Biochemist: The target is a bacterial serine-protein kinase: MQRLSFDFPADTRILAKIGNLAADAGRNAGFNDVGIGDIQLAIDEACTNTIIHGLKKDPSRTFQLIIQWKTDEIEILIHEKGEPFDPSATRIPDPEASLEDRPVGGLGIYFVRELMDKVEYRTDEEGIKTLRMVKRVSKS

The starting design is a 68-residue minibinder: SELEKLMKEIRELLKELEKLFEEKFGEIDPSDMERFISRILNKAKKSEEAAKEIKKRLENKIEELESL

Where do they meet?

Structural biologist: On a mostly helical surface. Binder L17, F21, I28, M33 and F36 gather around target L107, while binder F36, I40 and L58 cover target F111. Beside this hydrophobic patch, binder R39 pairs with target D44 and E45, and binder K43 and R57 with target D38. The structures are models, so every effect on binding is predicted rather than measured.

Biochemist: What does the first round, R39Q+K61R, do?

Structural biologist: It scores far below the start, with no reliable placement on the target. Glutamine cannot reproduce R39's salt bridges from helix 2, which may explain the loss, but the helix 3 lysine against target Y110, F111 and E114 changes too.

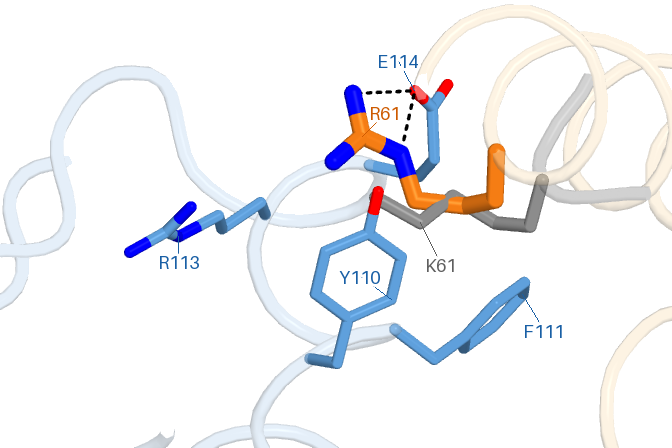
K61R near target Y110, F111, R113 and E114, with the old side chain gray, the new one orange and target residues blue. The close-ups each come from a single predicted structure, whose polar contacts are dashed; the text follows the consensus of the predictions, so the two can differ.

Biochemist: And I40V+R57K?

Structural biologist: Predicted affinity is higher, making this the baseline. V40 still touches target F111. K57 keeps the salt bridge to target D38 without arginine's proximity to target K135, possibly easing repulsion. Binder F21 and F25 also gain contact with target P103. Neither mutation can take sole credit.

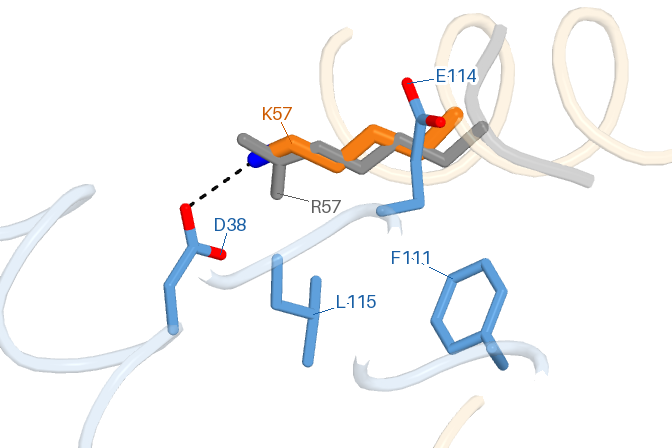
R57K with target D38, F111, E114 and L115.

Biochemist: What about E53I+L65M, on helix 3?

Structural biologist: A large predicted loss. Position 53 still meets target V34, but methionine gives up leucine's packing against target Y110. Binder I28 and V40 also lose their hydrophobic contacts, suggesting a wider disturbance.

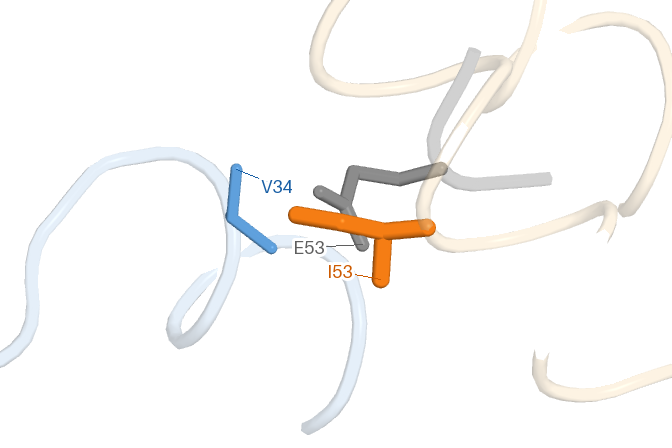
E53I beside target V34.

Biochemist: How does F25E+K43Q fare?

Structural biologist: It scores about level with the baseline and is not kept. Position 25, on helix 1, lets go of target R102 and P103, while Q43 retains target G37 but loses L41. Those contacts appear dispensable here.

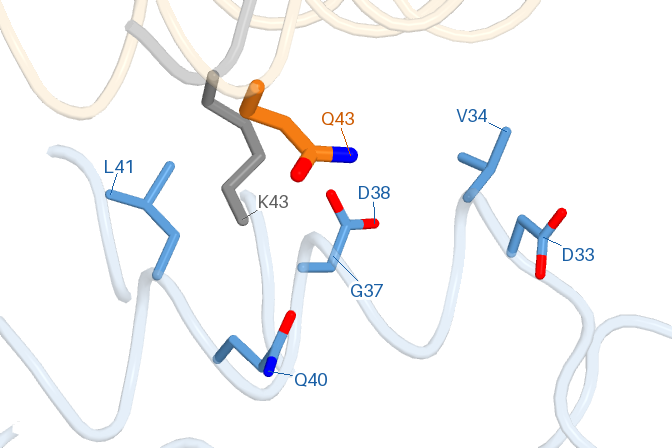
K43Q among target V34, G37, D38, Q40 and L41.

Biochemist: Then K57Q+E64P?

Structural biologist: Predicted affinity is much lower, and the binder's position becomes uncertain. Glutamine removes the charge paired with target D38. Proline cannot make E64's hydrogen bond to target Y110 and may distort helix 3.

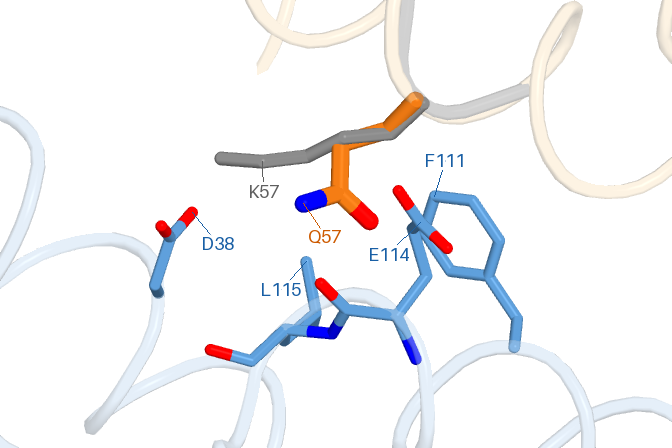
K57Q, overlaid on the baseline pose, with target D38, F111, E114 and L115.

Biochemist: What happens with N60K+K61V?

Structural biologist: It scores far below the baseline. K60 gains a salt bridge to target E114, but valine loses K61's hydrogen bond to the target Y110 backbone. Binder F21 and F25 leave target P103, and binder I28 leaves target L107, perhaps outweighing the new pairing.

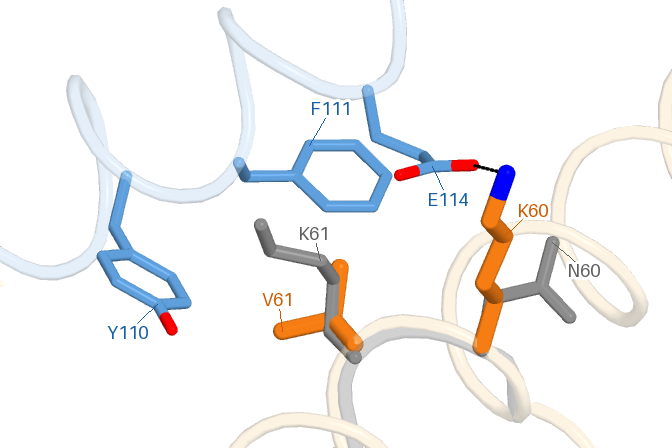
N60K+K61V by target Y110, F111 and E114, with the old binder overlaid on the new pose.

Biochemist: And F36L+R39F, on helix 2?

Structural biologist: The predicted loss is large, and no dependable complex emerges. Leucine may underfill F36's space against target L107, G108 and F111, while phenylalanine at 39 offers no charge to target D44 and E45.

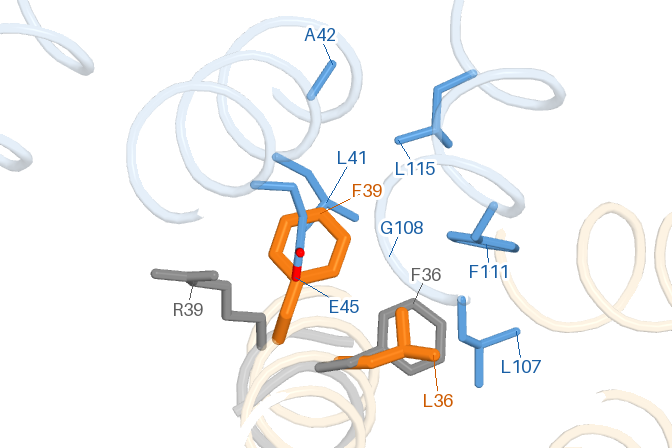
F36L+R39F, overlaid on the baseline pose, near target L41, E45, L107, G108 and F111.

Biochemist: What does F25G+I54Q give?

Structural biologist: Lower predicted affinity. Glycine abandons target R102 and P103, and Q54 only grazes target F111, where isoleucine packs. Since F25E loses the same contacts without evident cost, I suspect polarity at 54 or glycine's flexibility in helix 1.

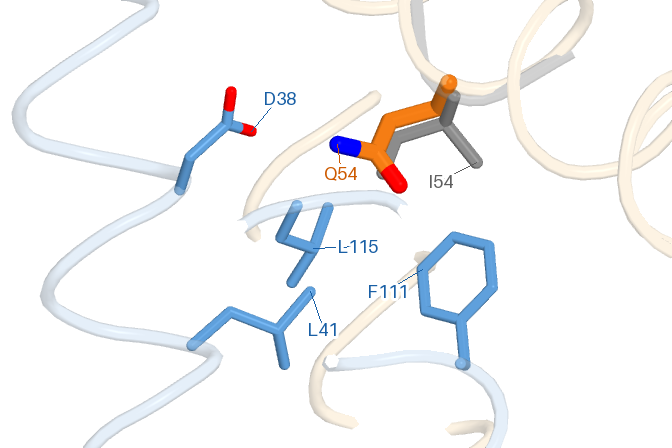
I54Q with target D38, L41, F111 and L115.

Biochemist: How about R35Q+I54K?

Structural biologist: It scores far below the baseline, without a convincing docked arrangement. Binder R35 only brushes the target, so placing lysine's charge beside target F111 seems the likelier problem, though the pair cannot be separated.

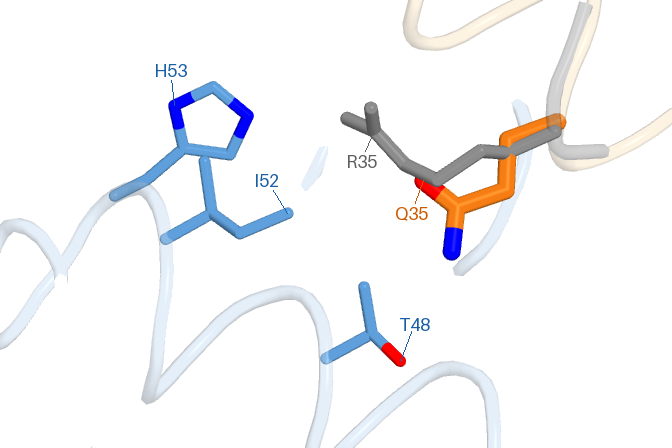
R35Q, overlaid on the baseline pose, near target T48, I52 and H53.

Biochemist: And R39N+K61V?

Structural biologist: Predicted affinity is far lower. Asparagine hydrogen-bonds to target D44 but loses arginine's salt bridges and packing, and valine drops the backbone bond to target Y110. Binder R35 now pairs with target D44, apparently an inadequate substitute.

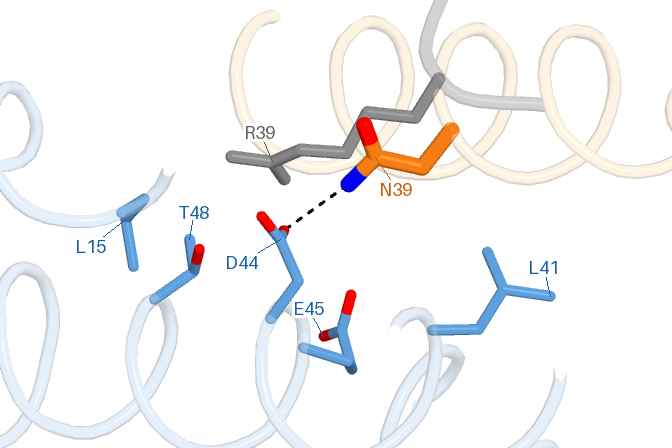
R39N with target L15, L41, D44, E45 and T48.

Biochemist: What comes of L17Y+K57I?

Structural biologist: A predicted loss. Tyrosine on helix 1 adds hydrogen bonds to the target backbone at L107 and F111. Isoleucine preserves K57's packing but not its salt bridge, and binder E53 now sits near target D38. That repulsion could offset tyrosine's additions.

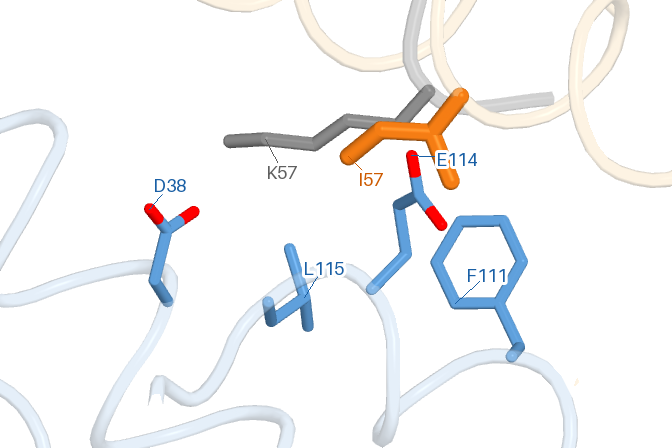
K57I with target D38, F111, E114 and L115.

Biochemist: What about K43Q+K61V?

Structural biologist: Predicted affinity is essentially unchanged, so the baseline stays. Q43 still touches target G37, and V61 rests against target Y110, F111 and E114. K61's backbone hydrogen bond therefore looks expendable, at least in this combination.

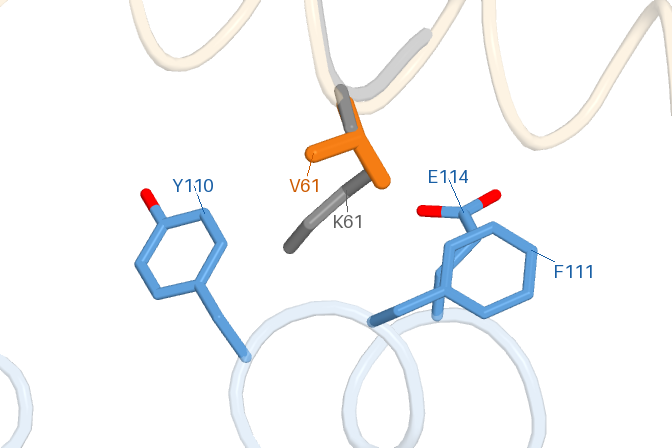
K61V by target Y110, F111 and E114, with the old binder overlaid on the new pose.

Biochemist: And M33K+R39H?

Structural biologist: This pair scores far below the baseline and cannot be placed with confidence. Lysine puts charge where methionine meets target L107, while histidine, short and mostly neutral, probably suits target D44 and E45 poorly.

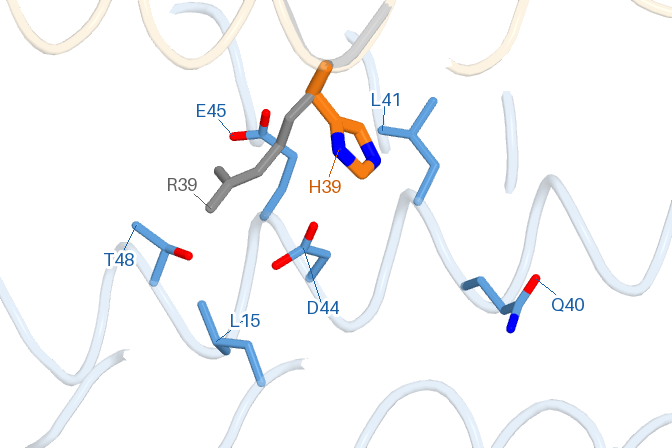
R39H, overlaid on the baseline pose, near target L41, D44, E45 and T48.

Biochemist: How does K43F+A50H compare?

Structural biologist: It brings a predicted gain and becomes the baseline. F43 on helix 2 keeps target G37 and L41 and adds Q40, while H50 on helix 3 just reaches target D33. Glycine leaves room on a helix surface, plausibly suiting a flat ring, though either mutation could contribute.

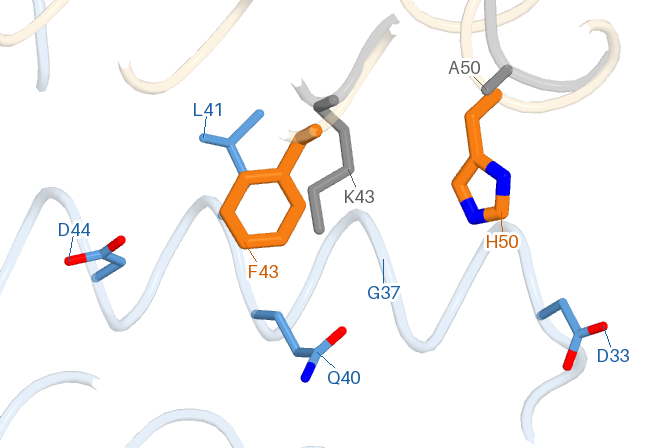
K43F+A50H with target D33, G37, Q40, L41 and D44.

Biochemist: From there, F25L+K61V?

Structural biologist: Predicted affinity is much lower. Leucine trades F25's contacts with target L99, D101, R102 and P103 for Y110, and valine again loses the backbone bond. Binder L17 and F21 shed contacts too. Both positions tolerate change in other pairings, so a broader shift of helix 1 may be responsible.

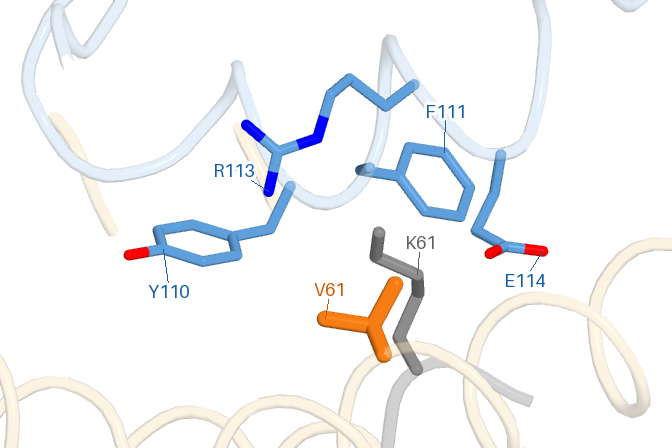
K61V near target Y110, F111, R113 and E114.

Biochemist: What does E27P+N60K do?

Structural biologist: It scores about the same and is not carried forward. P27, in the binder's loop, makes a backbone hydrogen bond to target R102, and K60 replaces a hydrogen bond to target E114 with a salt bridge. The new interactions bring no net predicted benefit.

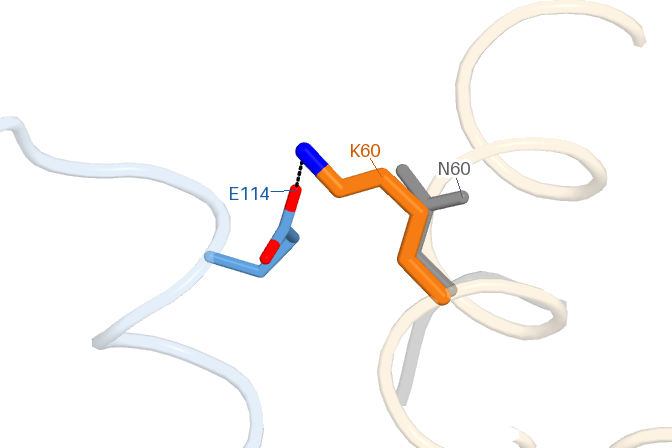
N60K beside target E114.

Biochemist: And R39Q+K61V?

Structural biologist: That scores below the baseline. Glutamine reaches target D44 but loses the salt bridges, and V61 leaves target Y110. Binder R35 again pairs with target D44, seemingly without making up for R39.

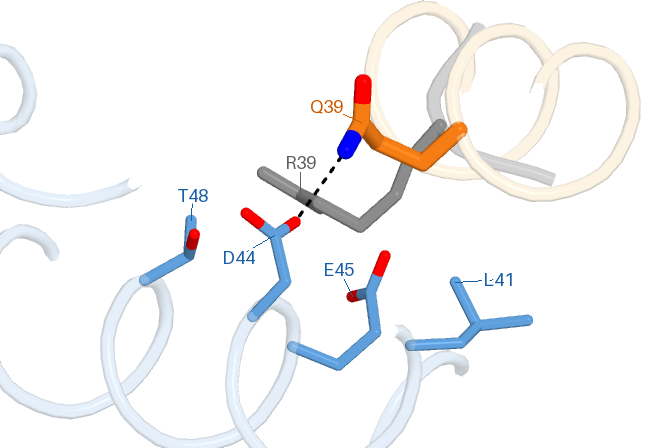
R39Q with target L41, D44, E45 and T48.

Biochemist: What about K15D+I54M?

Structural biologist: Predicted affinity is higher, and both mutations are kept. Methionine, like isoleucine, lies against target F111, and binder position 15 has no stable target contact before or after. Binder H50 gains packing with target D33, and binder K61 with target F111, while backbone bonds to target R102 disappear. These contacts do not clearly explain the gain.

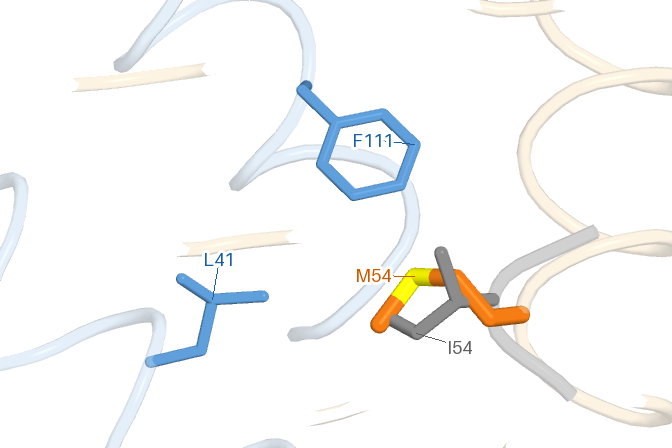
I54M beside target L41 and F111.

Biochemist: Which design comes out best overall?

Structural biologist: The one carrying K15D+I40V+K43F+A50H+I54M+R57K, which scores far above the start and has a confidently modeled interface: SELEKLMKEIRELLDELEKLFEEKFGEIDPSDMERFISRVLNFAKKSEEHAKEMKKKLENKIEELESL

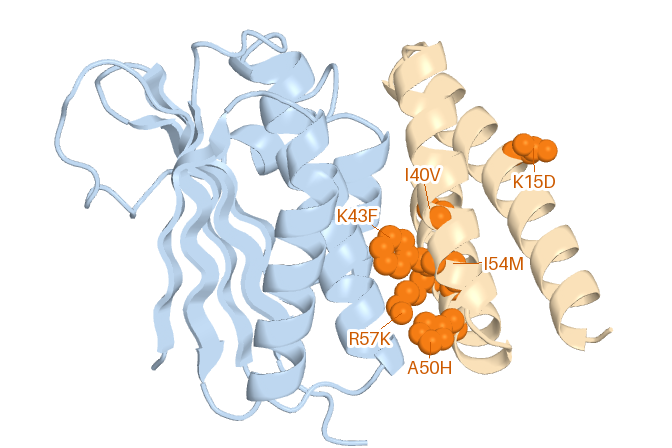
The final complex, with the target pale blue, the binder pale orange and side chains differing from the start as orange spheres.

Biochemist: So what does this target want from a binder?

Structural biologist: The predictions favor hydrophobic cover for target L107, Y110 and F111, supplied by binder L17, F21, I28, M33, F36, M54, L58 and L65. They also favor positive charges facing the acids: arginine at binder 39 for target D44 and E45, and lysine at 57 for target D38. An aromatic ring at binder 43 appears to suit the surface around target G37.

Mutations come in pairs, so individual roles remain inferences, but every round replacing R39 or removing the charge at 57 gives a predicted loss. The predictions also argue against polar or charged side chains at binder 33 and 54, a smaller residue at 36 and proline in helix 3. Binder positions 25, 60 and 61 depend on context, and an added hydrogen bond or salt bridge does not guarantee a predicted gain.